Mutating a nanobody against a Thermoprotei RNA-binding protein

The target, an RNA-binding protein from Thermoprotei: MSEPVIIRIGKKGITNSLLNELKEVLKKRKIVKVKLLRNFRETYEIDRWKVADLLSKKLGAKVVEIRGFTIILRQTKERVSTPLKDRNRKFQQ

The starting nanobody, numbered sequentially like the target: QVQLQESGGGSVQAGGSLRLSCVASGSILSEYTVDWYRQAPGKQRELVAGIRSNGRANYGDFVKGRFTISRDNAKNTVYLQMDSLKPEDTAVYYCAANKIDDYGDDVEYWGHGTQVTVSS

The predicted pose of the binder on its target:
């Protein structure tokens, strides 16, 4: 059985390119592990619950678990539009 | 490697308090983020609180100021002070020490868990 795909968030933070990559993984694999690297955590003084909430809303995905600095997301079946506000700017450079 | 031991669990009535302890041996706990998780029977394990090496603490919204995580580096110990306990706080509580480096490598250690039971 294959392991979930792992996508890492580093110094650049949560970019549109990262969000598109996560959407593609969720579409194909239904689940993704997102690892918050040390340089992301230190640069943005992150709150894991807030990052998980942002990703959930931007991707239309459910947070399965927050384990250490890994967030596990699963695709939902809902027809949900993505919010238009620039909510991820505090996690970007 | 790092060994973690929880203590301080037990039974209390709703509204009561407990203080959980997580003592480490084999490494310096101050270099890790230390988290408390809980898992009730048949439920998904959930992150309750965490304290980073720099002392910053964060909490799940469900605790709403009822729990306080702290560390005593001289004793290589992290605490979870649990006040205003509710029956829904009943679970096995685990501490874990973890970090992810810049290349995504996991370093993670777990305790054995301590039972917390809150009766109405």
């Amino acid at each position: 059985m294959s392991e979930p795909v792992i996508i890492r968030i580093g110094k650049k933070g949560i970019t549109n390119s990262l969000l598109n990559e996560l959407k593609e993984v969720l579409k194909k694999r239904k689940i993704v592990k997102v690892k918050l690297l040390r340089n992301f955590r230190e640069t943005y003084e992150i709150d894991r619950w807030k990052v998980a909430d942002l990703l959930s809303k931007k991707l239309g995905a459910k947070v399965v678990e927050i384990r250490g600095f890994t967030i596990i997301l699963r695709q939902t079946k809902e027809r949900v539009s993505t919010p238009l506000k620039d909510r991820n700017r505090k996690f970007q450079q | 490697q790092v060994q973690l031991q929880e203590s301080g669990g037990g039974s209390v009535q709703a509204g009561g308090s407990l203080r959980l302890s997580c003592v480490a041996s084999g490494s310096i706990l101050s270099e890790y983020t230390v988290d408390w998780y809980r898992q009730a029977p048949g439920k998904q394990r959930e992150l309750v609180a965490g304290i980073r090496s720099n002392g910053r603490a964060n909490y799940g919204d469900f605790v709403k100021g009822r729990f306080t995580i702290s560390r005593d580096n001289a004793k290589n110990t992290v605490y979870l002070q649990m006040d205003s306990l509710k029956p829904e706080d009943t679970a096995v509580y685990y501490c874990a020490a973890n970090k992810i480096d810049d290349y995504g490598d996991d370093v993670e250690y777990w305790g054995h868990g301590t039972q917390v039971t809150v009766s109405s």

All structures and outcomes here are model predictions, and none comes from an experiment.

What does R52K do in the nanobody's CDR2? It is predicted to weaken binding. The arginine packs against target I46 and F69, whereas lysine only grazes target E45 and I46. Arginine's longer reach and flat guanidinium group probably matter here, so the starting design remains the incumbent.

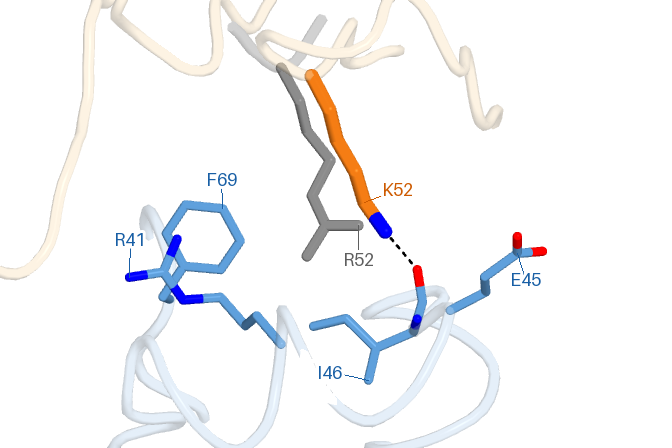
R52K near target E45, I46 and F69, with the old side chain gray, the new one orange and target residues blue. Each close-up shows one of several predicted models, with close polar atoms joined by dashes; the text counts only contacts that most of the models share.

And G104H, in CDR3? This variant ranks higher and becomes the incumbent. Glycine only brushes target R8 and K35, but with histidine the backbones of binder residues 104 and 101 both hydrogen-bond to target K35. Binder L47 also gains contacts with target R48 and W49, while binder T33 loses target F69. Since the new bonds use backbone, histidine may act by restraining the loop.

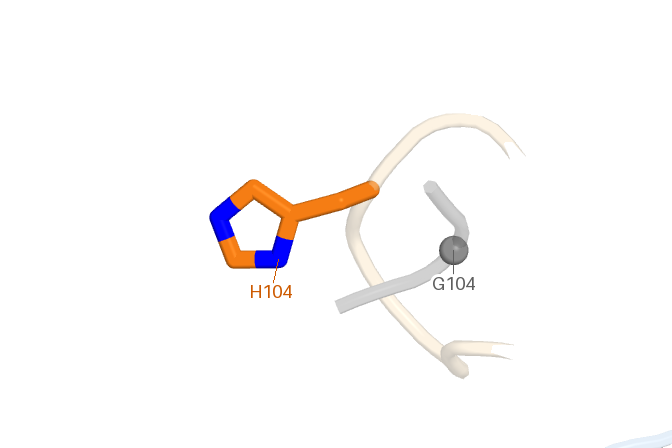
G104H, with the old binder laid onto the new pose and no target residue close enough to draw.

How does the neighboring mutation D105E fare? It is predicted to be neutral and is not kept. Neither acid makes a steady contact with the target, which may be why the extra length changes little. Elsewhere, binder I100 gains packing on target R41, and binder W110 loses it on target R67.

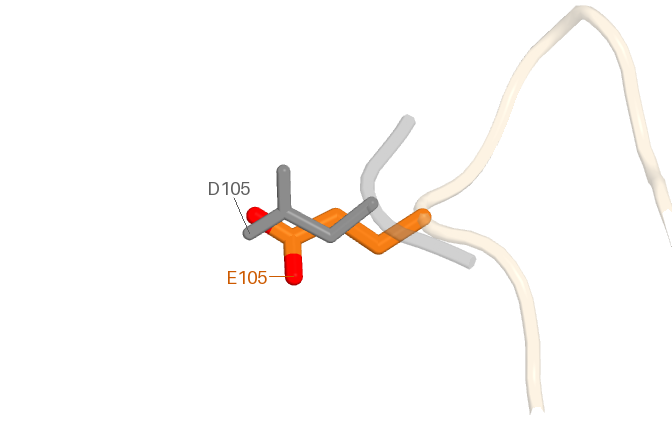
D105E, with no target residue close enough to draw.

What follows from E108I, also in CDR3? The mutation is predicted to strengthen binding and is carried forward. A salt bridge to target R67 gives way to packing on that same arginine. Binder Y37 gains a hydrogen bond to the backbone of target I66, though binder Y37 and W110 stop packing on R67, and binder Y103 on target R8. Arginine has a nonpolar stem, and covering it may be worth more here than pairing with its charge.

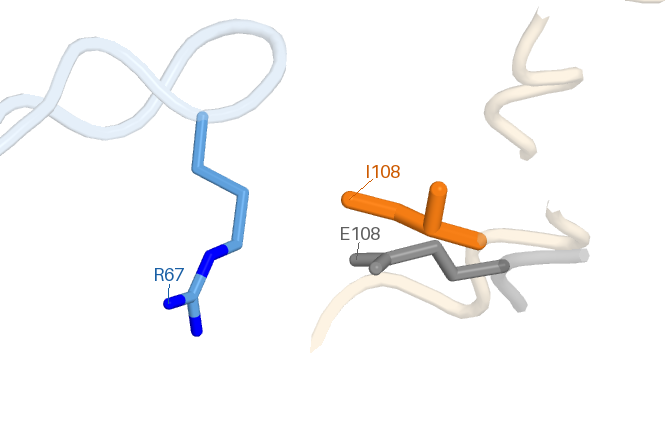
E108I beside target R67.

What about D35L, in CDR1? It ranks far lower than the incumbent. The aspartate forms a salt bridge with target R48, and with leucine no reliable binding arrangement emerges. Leucine is similar in size but cannot pair with a charge, so the lost bridge is a likely cause.

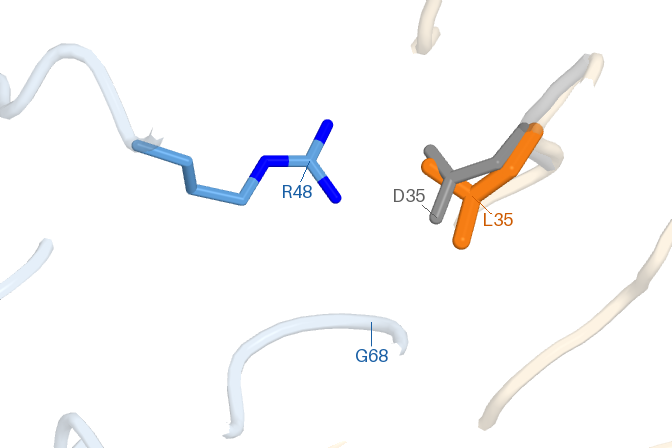
D35L laid onto the earlier design's pose, near target R48 and G68.

How does the CDR3 pair N98V+D106N compare? Together they are predicted to be deleterious. Valine packs on target G68, which asparagine hardly reached. At binder position 106, the salt bridge to target K35 becomes a hydrogen bond, and binder R56 also loses its bridge to target E45. The missing charge pairs could explain the decline, but this variant cannot separate the two mutations.

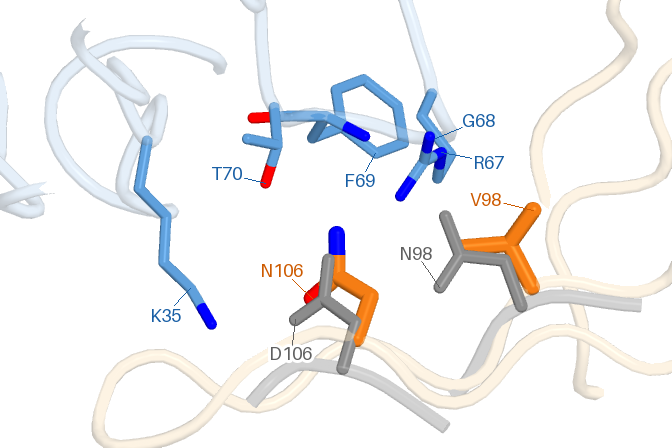
N98V+D106N near target K35, R67, G68 and F69.

What happens in CDR2 with N58V+Y59F? The variant ranks lower. Valine keeps the asparagine's packing on target W49 and adds target D47, while phenylalanine loses the tyrosine's faint touch on W49. These small shifts do not explain the result, and either mutation could be responsible.

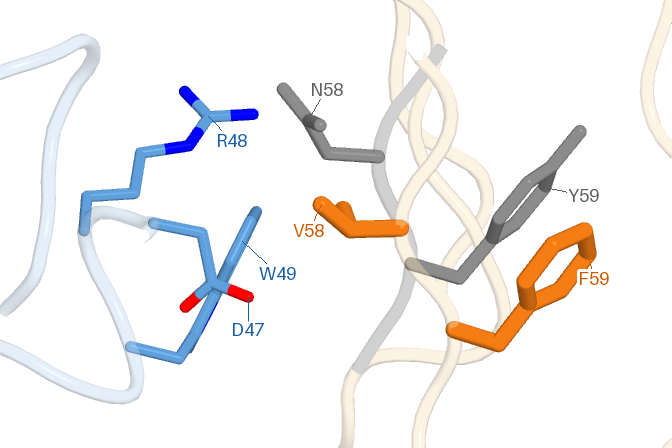
N58V+Y59F near target D47, R48 and W49.

Where does D35G land? It is predicted to weaken binding greatly. The salt bridge to target R48 is again removed, and the binder again has no dependable pose. With leucine and glycine faring alike, the common factor appears to be the missing carboxylate rather than side-chain size.

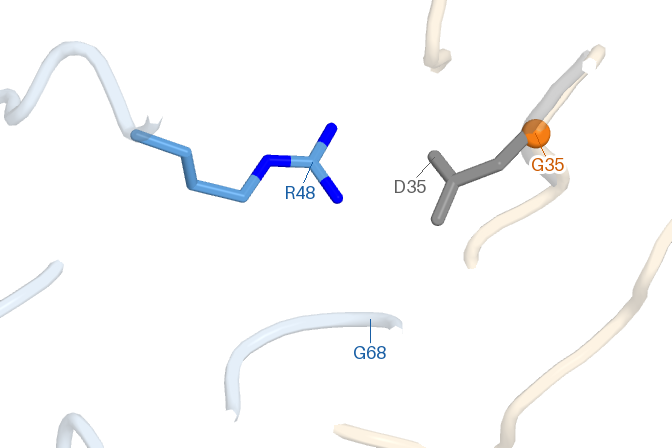
D35G laid onto the earlier design's pose, near target R48 and G68.

What does N58Q do? It ranks about level with the incumbent, which stays. Glutamine preserves the amide and the packing on target W49, and also reaches target D47. Evidently that added contact brings no clear advantage.

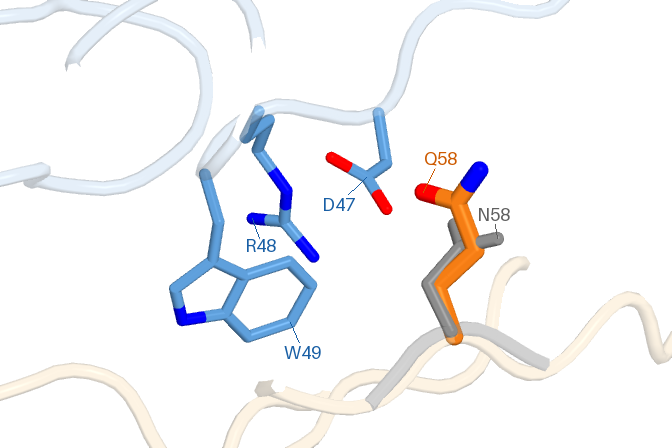
N58Q near target D47, R48 and W49.

How about D105V, back in CDR3? This is predicted to be strongly deleterious. In the incumbent, the aspartate only skims target I6 and K35, yet with valine the binder cannot be placed with confidence. Such light contacts do not account for so large a change. Perhaps the loop needs an acid here, or accommodates a branched side chain poorly.

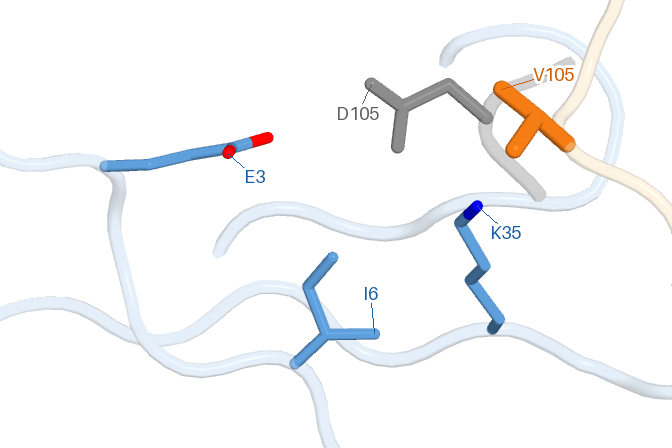
D105V near target E3, I6 and K35.

What comes of I100D, in the same loop? Predicted binding is essentially unchanged, and isoleucine stays. Packing on target R41 and F69 is exchanged for a salt bridge with R41. The gain and the loss may roughly cancel, a reminder that a new charge pair must be weighed against what it replaces.

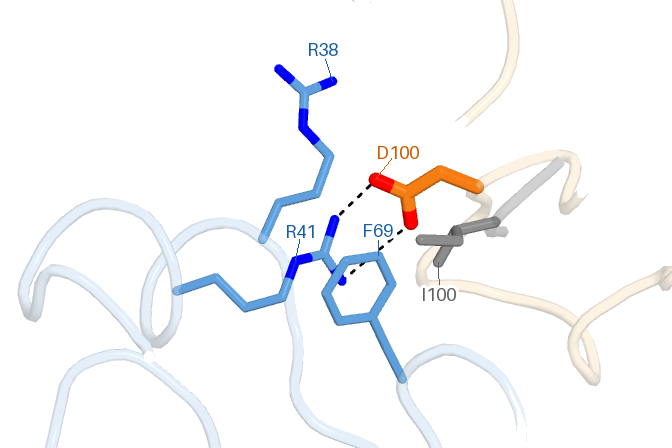
I100D near target R38, R41 and F69.

And if the mutation is D105R? The variant ranks far lower. Arginine finds no steady partner where aspartate lightly touched target I6 and K35. The pose shifts, and binder D101 and H104 both lose their backbone hydrogen bonds to K35. A positive charge plausibly sits badly near this lysine. Taken with the valine and glutamate results, this suggests that position 105 prefers an acid.

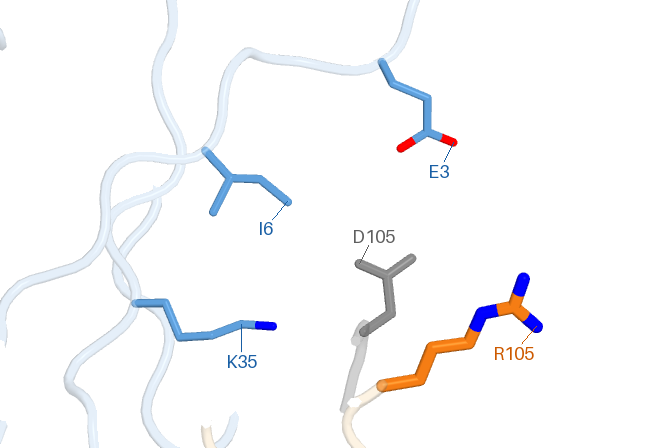
D105R near target E3, I6 and K35.

What does D106H do one residue along? It is predicted to weaken binding. Histidine packs on target K35 in place of the aspartate's salt bridge, and binder R56 loses its bridge to target E45. Both bridges also vanished in the variant containing D106N. This time the mutation stands alone, which supports a need for negative charge at position 106.

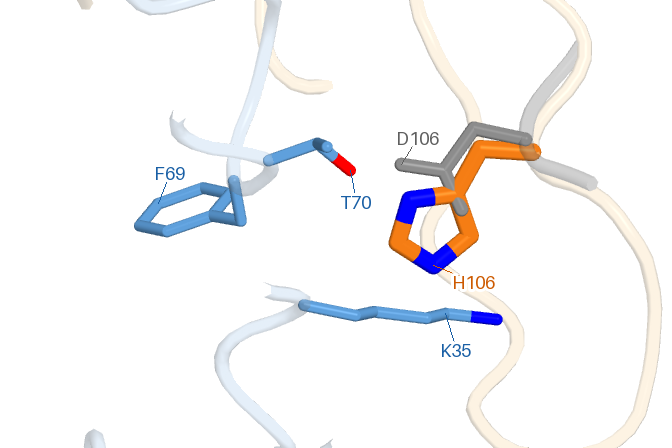
D106H near target K35, F69 and T70.

How does N58L+D102Q, spanning CDR2 and CDR3, turn out? It ranks far lower. In the incumbent, binder N58 packs on target W49, while binder D102 forms a salt bridge with target R41, packs on target L37, and makes hydrogen bonds involving backbone with target R8 and R38. The variant yields no trustworthy pose. Losing so well connected an acid is a plausible cause, but the leucine cannot be excluded.

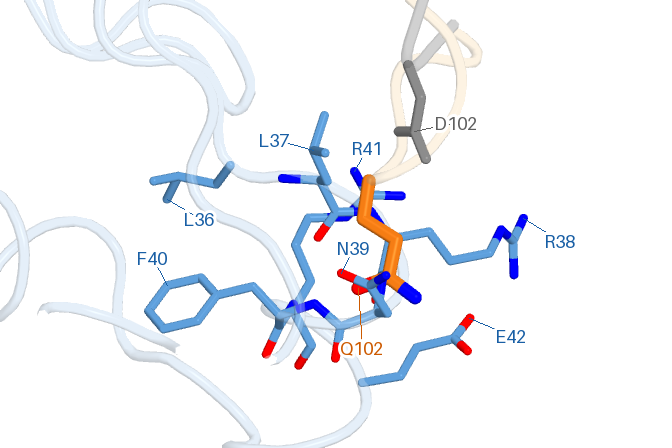
D102Q laid onto the earlier design's pose, near target L37, R38 and R41.

What about I100P+D105E, both in CDR3? The pair is predicted to be beneficial and becomes the incumbent. Proline retains the isoleucine's packing on target R41 and F69. Glutamate packs on target I6 and forms a salt bridge with target K33, beyond the aspartate's glancing contacts. Framework residue Q44 of the binder also gains a hydrogen bond to the backbone of target V64. Proline may shape the loop so that the longer acid can reach. However, D105E alone was neutral in an earlier background and I100P is never tested alone, so the credit belongs to the pair.

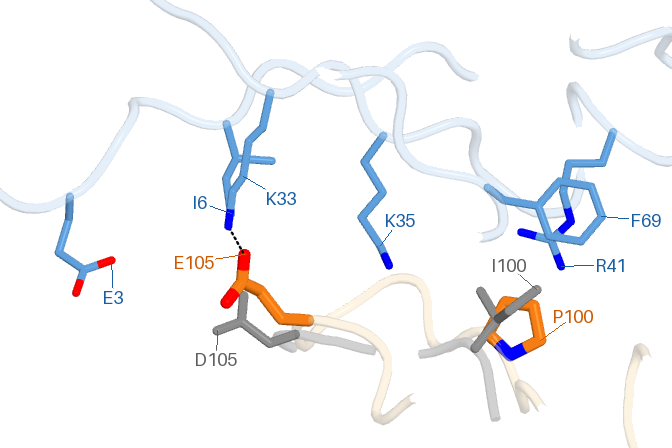
I100P+D105E near target I6, K33, K35, R41 and F69.

What is the effect of T33V+N58S, in CDR1 and CDR2? It is predicted to be neutral, so neither mutation is adopted. Valine packs on target F69 as the similarly shaped threonine does, and serine rests on target W49 as asparagine does. The preserved contacts fit the unchanged ranking.

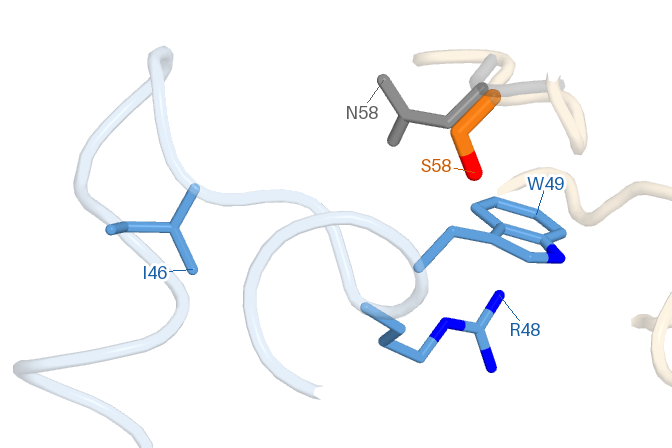
N58S near target I46, R48 and W49.

The best design overall carries I100P+G104H+D105E+E108I, all in CDR3. It ranks far higher than the start, and its predicted interface is confident.

Its sequence: QVQLQESGGGSVQAGGSLRLSCVASGSILSEYTVDWYRQAPGKQRELVAGIRSNGRANYGDFVKGRFTISRDNAKNTVYLQMDSLKPEDTAVYYCAANKPDDYHEDVIYWGHGTQVTVSS

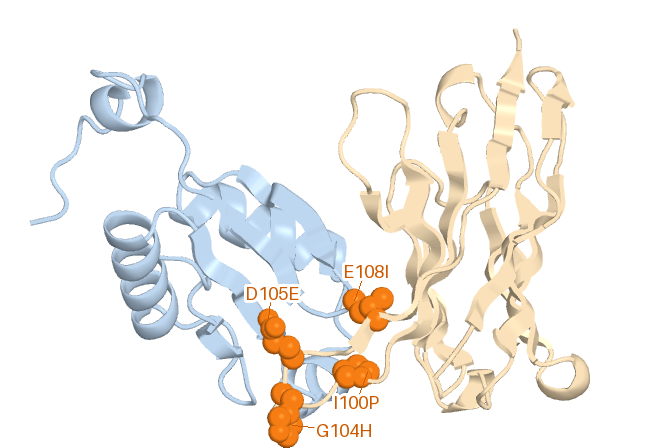
The whole final complex, with the target pale blue, the binder pale orange and the side chains that differ from the start as orange spheres.

So what does this target want from a binder? The predictions favor acids placed against its basic residues: binder D35 at target R48, D106 at target K35 and E105 at target K33. Binder D102 at target R41 probably belongs with them, although it is only changed in a pair. The favored CDR3 has histidine at 104, with backbone hydrogen bonds to target K35, and proline at 100 together with the glutamate at 105.

The predictions also favor packing at particular sites: isoleucine at binder 108 against target R67, and arginine at binder 52 against target I46 and F69. Binder 58, facing target W49, appears to accept several polar side chains. The binder's Y37, R45, L47 and R56 also contact the target, but are never varied.

The changes to avoid, by these predictions, are removing the acid at binder 35, 105 or 106, putting a positive charge at 105, and shortening arginine 52 to lysine. Nor does every target arginine call for an acid: aspartate at binder 100 brings no predicted gain, and isoleucine outranks glutamate at 108.